# Fitting a minibinder to an ArsR family regulator

A tryptophan, with its broad double ring, is the most distinctive residue of this largely helical site. It belongs to the target, an ArsR family transcriptional regulator from Planctomycetota.

Target sequence: MRILSRLLTGPATYQALCAAAGHASGPLYHHVRALVTFELMYRYERDEYRITSLGRTLLRSWLRTASGVSRLRRSGKRS

The binder has 67 residues and faces the site with two helices.

Starting design: HPETPSQIAHRKWVKILKAYVELHRNEEKLKASSSKKERKELKKKIRELEEKLIDLHADYNNFLAAQ

Predicted complex (target, then binder):
């Protein structure tokens, strides 16, 4: 989820998103397209991408689950 | 033709995204709901999605590790 993490530090061009994600541009295009389709990021101007509120929420949840902490926080959240 | 490993990884990644979007949608509905019956159904759906997400993350990570 490097694309959304890059956008936490500010708006980015498509090329900056490619750099943050690394390696291959082809698979990256499909990732960018999906993130825009799900409204996790959006194109503000011709070549400027920004994260949405939903994107910030999803990124936080994803990173939490990847660290293995989400079950403990879910229990605490209910209290 | 069969999917490439890159296409399989992308499909699994999209499944995780979809599940988080649905989870968020149900959490927002729960915040706005005053119906006891609806709140019970939403809480059940949220638990199911949380369990699904654990499985989807494991499946995605296991696939990547096998590459």
């Amino acid at each position: 989820m490097r694309i959304l993490s890059r956008l936490l530090t500010g708006p980015a061009t498509y090329q900056a998103l490619c750099a943050a994600a690394g390696h291959a541009s082809g698979p990256l295009y499909h990732h960018v397209r999906a993130l825009v389709t799900f409204e996790l990021m959006y194109r503000y101007e011709r070549d400027e991408y920004r994260i949405t509120s939903l994107g910030r929420t999803l990124l936080r949840s994803w990173l939490r689950t990847a660290s293995g902490v989400s079950r403990l926080r879910r229990s605490g959240k209910r209290s | 033709h069969p999917e490439t490993p890159s296409q399989i990884a992308h499909r699994k990644w999209v499944k995780i995204l979809k599940a988080y979007v649905e989870l968020h949608r149900n959490e927002e509905k729960l915040k706005a709901s005053s119906s006891k019956k609806e709140r019970k159904e939403l809480k059940k759906k949220i638990r199911e999605l949380e369990e699904k997400l654990i499985d989807l993350h494991a499946d995605y990570n296991n696939f990547l590790a096998a590459q």

All structures and outcomes here are computer predictions, with binding judged by a model's score for the interface and never measured. Each trial mutates the best binder so far, called the reference, and is compared with it.

## E50Y

What does E50Y do in the binder's second helix? Predicted affinity is lower. Neither the glutamate nor the tyrosine makes a steady contact with the target, so the contacts leave this loss unexplained.

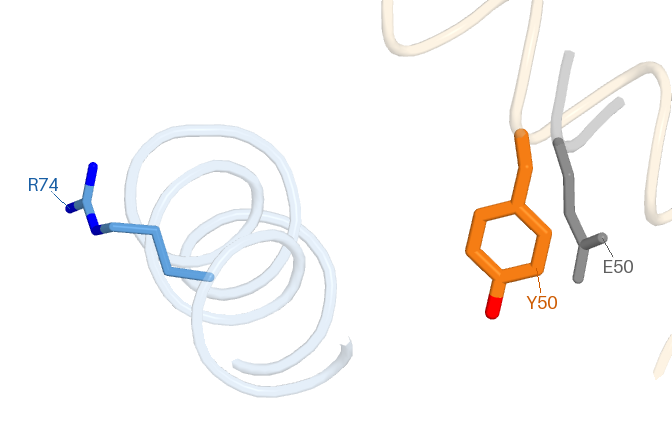
E50Y near the target's R74, with the old side chain in gray, the new one in orange and target residues in blue. In every panel, a dashed line is a polar contact in that particular model; the text counts only contacts that most of the models share.

## Y20F

How does the first helix respond to Y20F, which removes a single hydroxyl? Predicted binding is far weaker. Phenylalanine still rests against the target's L58, S61 and W62, the site's tryptophan, but it cannot form tyrosine's hydrogen bonds to T65 and the S61 backbone. Since the packing partners are unchanged, those bonds are the likely difference.

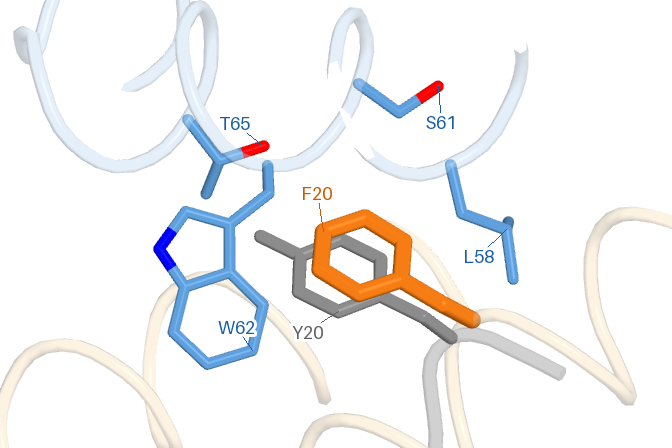
Y20F beside the target's L58, S61, W62 and T65.

## L17V

What follows from L17V, one turn earlier on that helix? It is a predicted loss. Leucine reaches into a hydrophobic pocket formed by the target's L35, F38, L40, L58 and W62, whereas valine touches only F38. The shorter branch probably leaves the pocket underfilled.

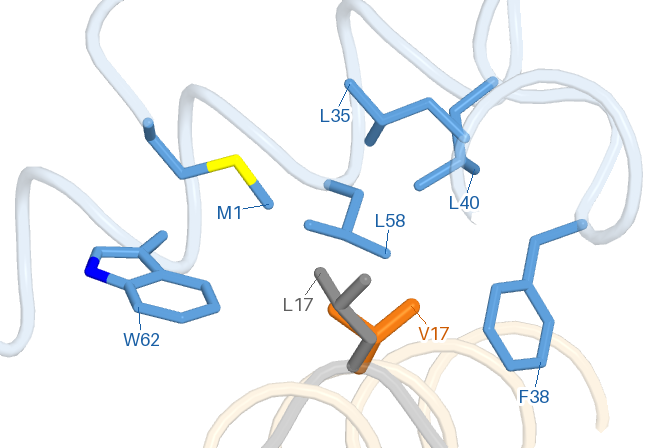
L17V with the target's L35, F38, L40, L58 and W62.

## H24N

And H24N, farther along the first helix? Predicted affinity is about the same, and the reference stays. Asparagine lies against the target's L54 just as histidine does, which suggests that this contact needs no ring.

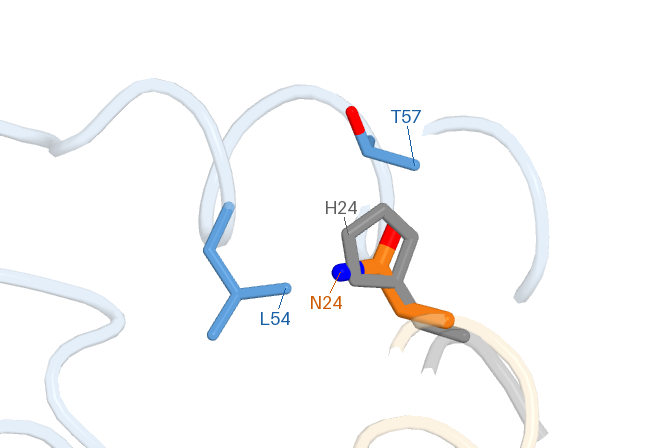
H24N next to the target's L54 and T57.

## H10Y, H57F and A58E

How do H10Y, H57F and A58E fare together? The variant is far inferior by the score. The binder's Y10 adds the target's H31 and a hydrogen bond to the H30 backbone, while its F57 adds A66 to existing contacts with W62 and T65. The new glutamate finds no steady partner, and the binder's W13 loses the target's M1. These mostly added contacts hardly explain the loss, and no one mutation can be blamed.

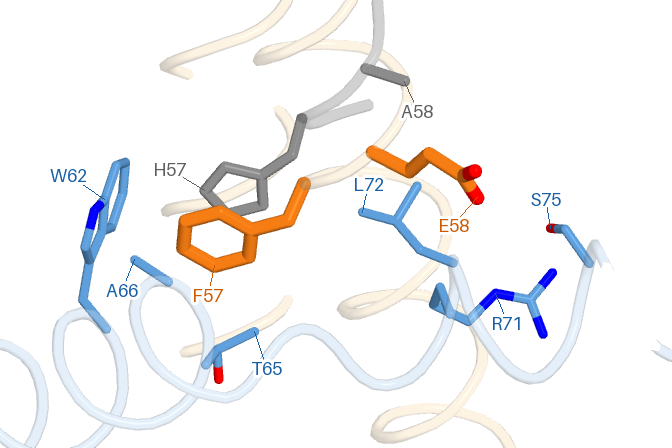
H57F and A58E with target residues including W62, T65 and A66.

## H10F, V21I and L53I

What comes of combining H10F, V21I and L53I? Predicted affinity is higher, and all three enter the reference. The binder's F10 covers the target's H30, H31 and A34, where histidine met only H30. Its I21 keeps valine's contact with the target's F38, and its I53 just grazes T65. Broader nonpolar packing may help, though the credit cannot be divided.

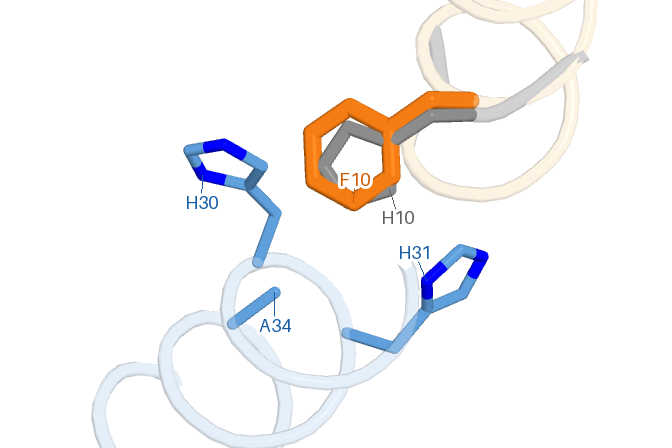
H10F beside the target's H30, H31 and A34.

## F10H, Y20H and I53L

What if F10H and I53L restore two original residues alongside Y20H? Predicted binding is essentially unchanged, so the reference is kept. The binder's H10 gives up the target's A34, and position 53 still only brushes T65. Its H20 retains tyrosine's packing partners and hydrogen-bonds to the target's S61, though not to T65. A smaller polar side chain seems acceptable there, although the mutations could offset one another.

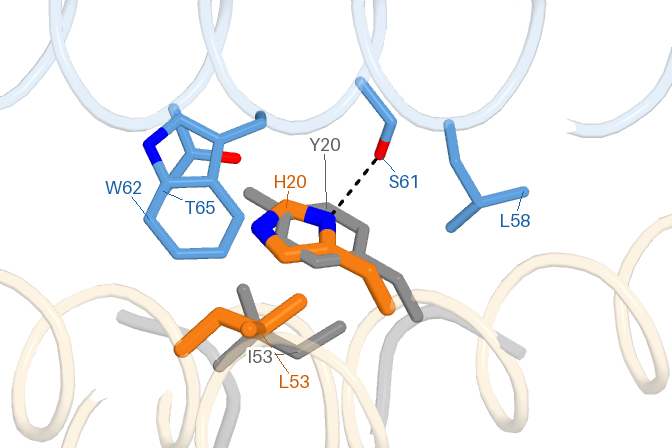
Y20H and I53L with the target's L58, S61, W62 and T65.

## L17R, K18M and I21V

How does the first helix take L17R, K18M and I21V? The predicted loss is large, and the model cannot place the binder with confidence. In the reference, all three positions touch the target's F38. Burying arginine's charge in the hydrophobic pocket is a plausible cause, but it is not tested alone.

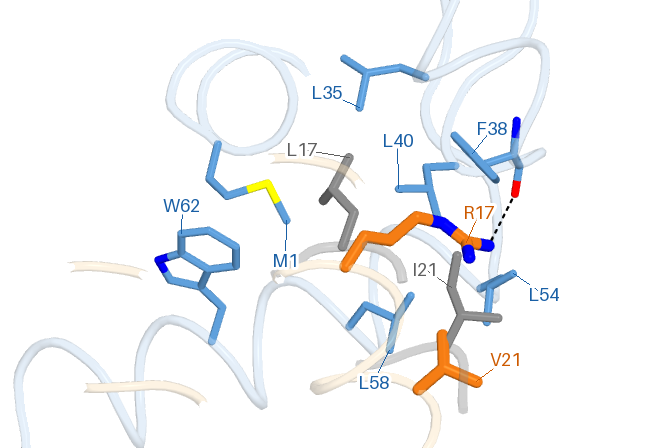
L17R and I21V with target residues including F38, L40, L58 and W62.

## I21Y

What happens when I21Y trades a branched chain for a ring? Predicted binding is weaker. Tyrosine keeps the target's F38 and also reaches its L54, so no lost contact accounts for the result. The ring may simply fit beside F38 less well than compact isoleucine.

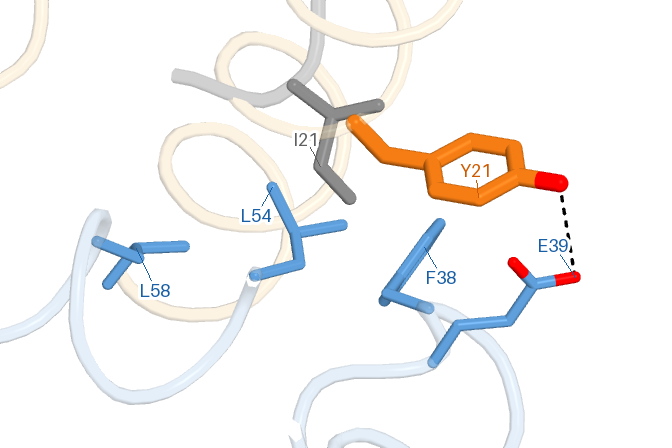
I21Y near the target's F38, E39, L54 and L58.

## W13T, Y20S and I54Y

Where do W13T, Y20S and I54Y lead? Predicted affinity is much lower, and the binder shifts on the target. Threonine keeps only W62 of tryptophan's target partners, losing M1, H31 and L35. Serine makes none of tyrosine's hydrogen bonds and scarcely reaches the target's L58. The binder's Y54 picks up V69 and L72 on the target, apparently too little to make up for shrinking two large side chains.

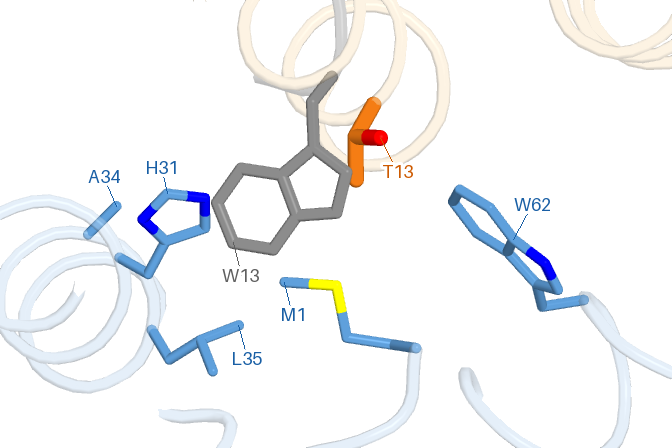
W13T with the target's M1, H31, A34, L35 and W62.

## L17Y, I54M and H57Q

What is the effect of L17Y with I54M and H57Q? By the score, the variant is greatly inferior. The binder's Y17 gains the target's M1 and L35 but loses L58 and W62, and the binder's W13 also parts from W62. Methionine makes no steady contact, and glutamine drops histidine's contact with the target's T65. Tyrosine may crowd the pocket, though any of the three could contribute.

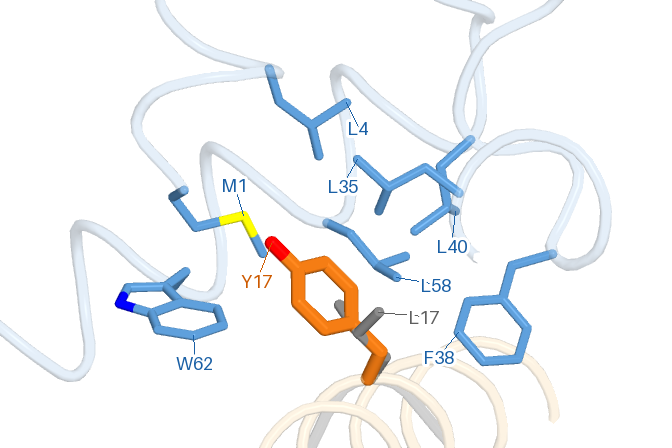
L17Y among target residues including M1, L35, F38, L40 and W62.

## F10Y, W13F and Y20F

What about exchanging three rings through F10Y, W13F and Y20F? Predicted binding is much weaker, with no reliable pose to inspect. Y20F removes the hydroxyl that bonds to the target's S61 and T65, and is already costly alone. This trial therefore says little about the other two rings.

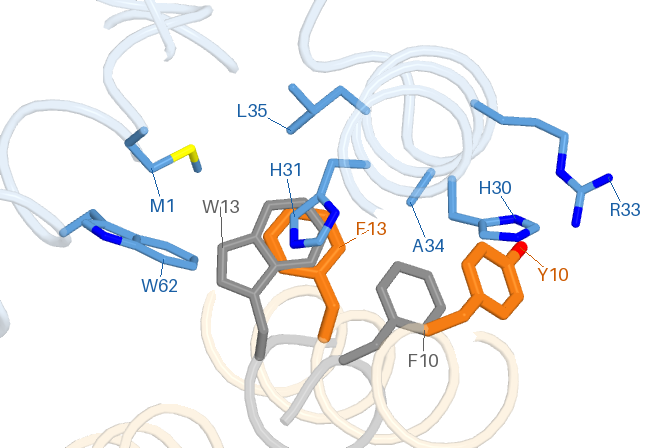
W13F and F10Y with target residues including H30, H31, L35 and W62.

## W13Y

How does W13Y fare by itself? It brings a large predicted loss. Tyrosine still meets the target's M1, H31 and W62 but no longer reaches L35. Tryptophan's wider ring system probably fills this space better, and tyrosine's hydroxyl may be poorly suited to it.

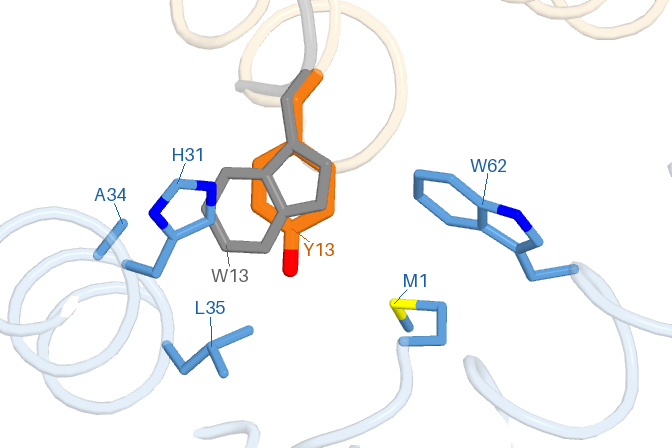
W13Y beside the target's M1, H31, A34, L35 and W62.

## W13F, L17I and Y20H

What results from W13F, L17I and Y20H together? Predicted affinity is lower. The binder's F13 holds the target's L35 but loses M1, and its I17 loses L58. Its H20 again bonds to the target's S61 and not T65. Thinner packing at 13 and 17 is a reasonable suspect, despite new contacts elsewhere. The drop is milder than with W13Y, hinting that ring size is only part of the story at 13.

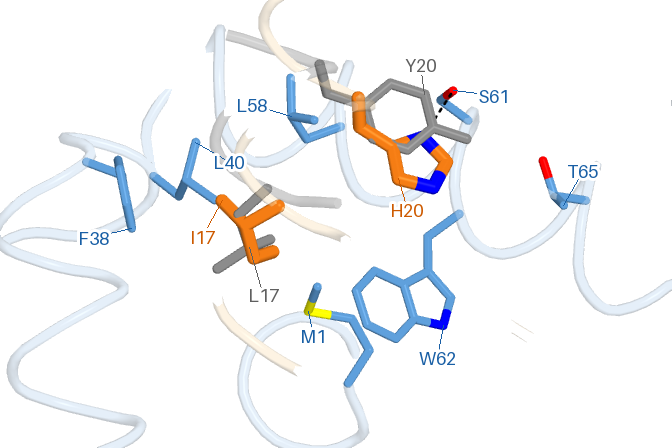
L17I and Y20H with target residues including F38, L58, S61 and W62.

## Y20N

What does Y20N do, putting an amide in place of the ring? Predicted binding is stronger, and Y20N joins the reference. Asparagine gives up tyrosine's contacts with the target's L58 and T65, but hydrogen-bonds to S61 and the W62 backbone. The binder's I21 and H24 now reach L58, and its E27 forms a salt bridge with the target's R64. Meanwhile, the binder's F10, V14 and L17 lose the target's A34, F38 and L58, respectively. Well-placed hydrogen bonds seem to matter more at 20 than a ring does.

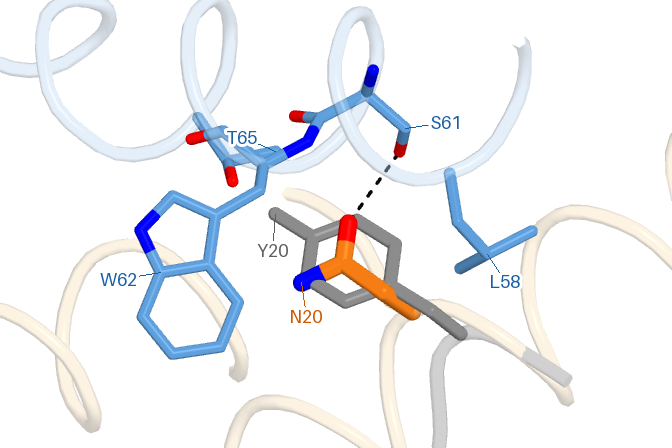
Y20N beside the target's L58, S61, W62 and T65.

## I53A

What changes with I53A in the second helix? Predicted affinity holds about level, and the reference keeps isoleucine. Alanine still touches the target's T65, while the binder's N20 gains a hydrogen bond to T65 and its H57 gains one to the W62 backbone. Bulk at 53 appears dispensable.

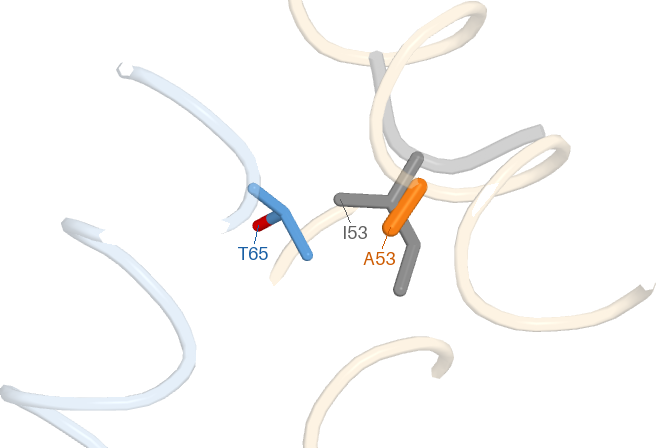
I53A next to the target's T65.

## I21E

How is I21E received in the first helix? The variant is far inferior by the score, and its placement is uncertain. Isoleucine sits against the target's F38 and L58. A carboxylate there would probably shed water without finding a compensating charge.

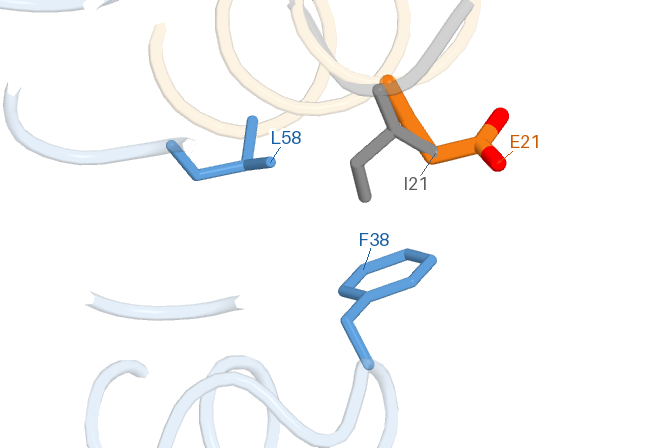
I21E, laid onto the reference's pose, with the target's F38 and L58.

## W13L, E50D and H57L

What do W13L, E50D and H57L produce? Predicted affinity falls steeply, and no dependable pose emerges. In the reference, the binder's W13 spans the target's M1, H31, L35 and W62, its E50 now pairs with R64, and its H57 hydrogen-bonds to T65. Leucine offers neither tryptophan's breadth nor histidine's polarity, and aspartate has less reach, so each could contribute.

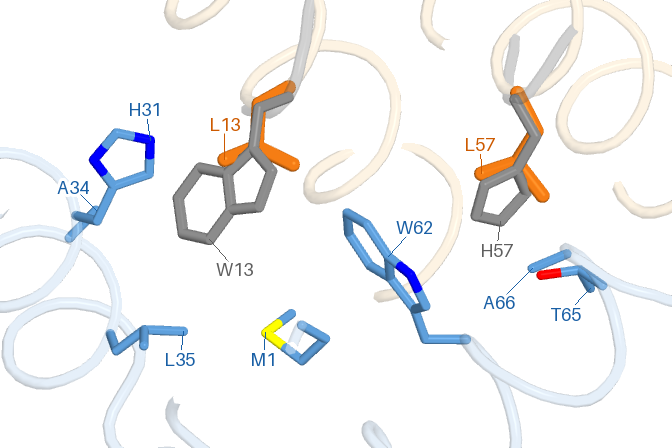
H57L and W13L, laid onto the reference's pose, with target residues including L35, W62 and T65.

## I16W, E27W and H57I

How do I16W, E27W and H57I work out? Predicted binding is far weaker, and the model settles on no convincing arrangement. The mutations add bulk where the binder's I16 meets the target's W62, remove the charge that pairs with R64, and remove a hydrogen-bonding partner for T65. Their separate effects are unknown.

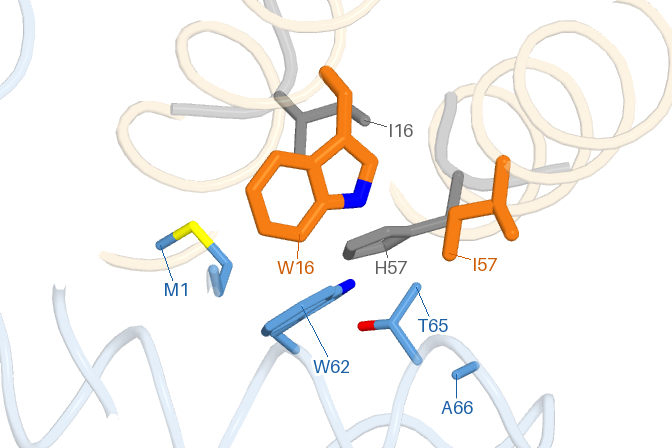
H57I and I16W with the target's M1, W62, T65 and A66.

## What this target wants

The best design carries H10F, Y20N, V21I and L53I. It is superior to the start by the score, and its interface is confidently predicted.

Final design: HPETPSQIAFRKWVKILKANIELHRNEEKLKASSSKKERKELKKKIRELEEKIIDLHADYNNFLAAQ

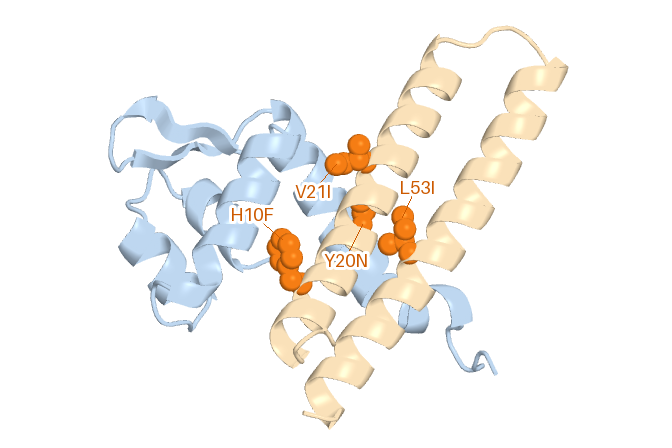
The final complex, with the target in pale blue, the binder in pale orange and the side chains that differ from the start as orange spheres.

The predictions favor a hydrophobic stripe along the binder's first helix: tryptophan at 13 against the target's M1, H31, L35 and W62, leucine at 17 in the pocket between F38 and W62, and compact isoleucine at 21 against F38 and L58. Beside this stripe, binder position 20 needs a side chain that can reach and hydrogen-bond to the target's S61, with asparagine the best tried.

The evidence is thinner for the binder's F10 over the target's H30 and H31, its H57 against W62 and T65, and the salt bridges from its E27 and E50 to R64, as none is tested alone while making those contacts. Binder positions 24 and 53 tolerate smaller side chains.

The predictions argue against smaller rings at binder position 13, shortening 17, a ring or negative charge at 21, a purely nonpolar ring at 20, and tyrosine at 50. They favor keeping the nonpolar stripe snugly filled, with a hydrogen bond alongside it.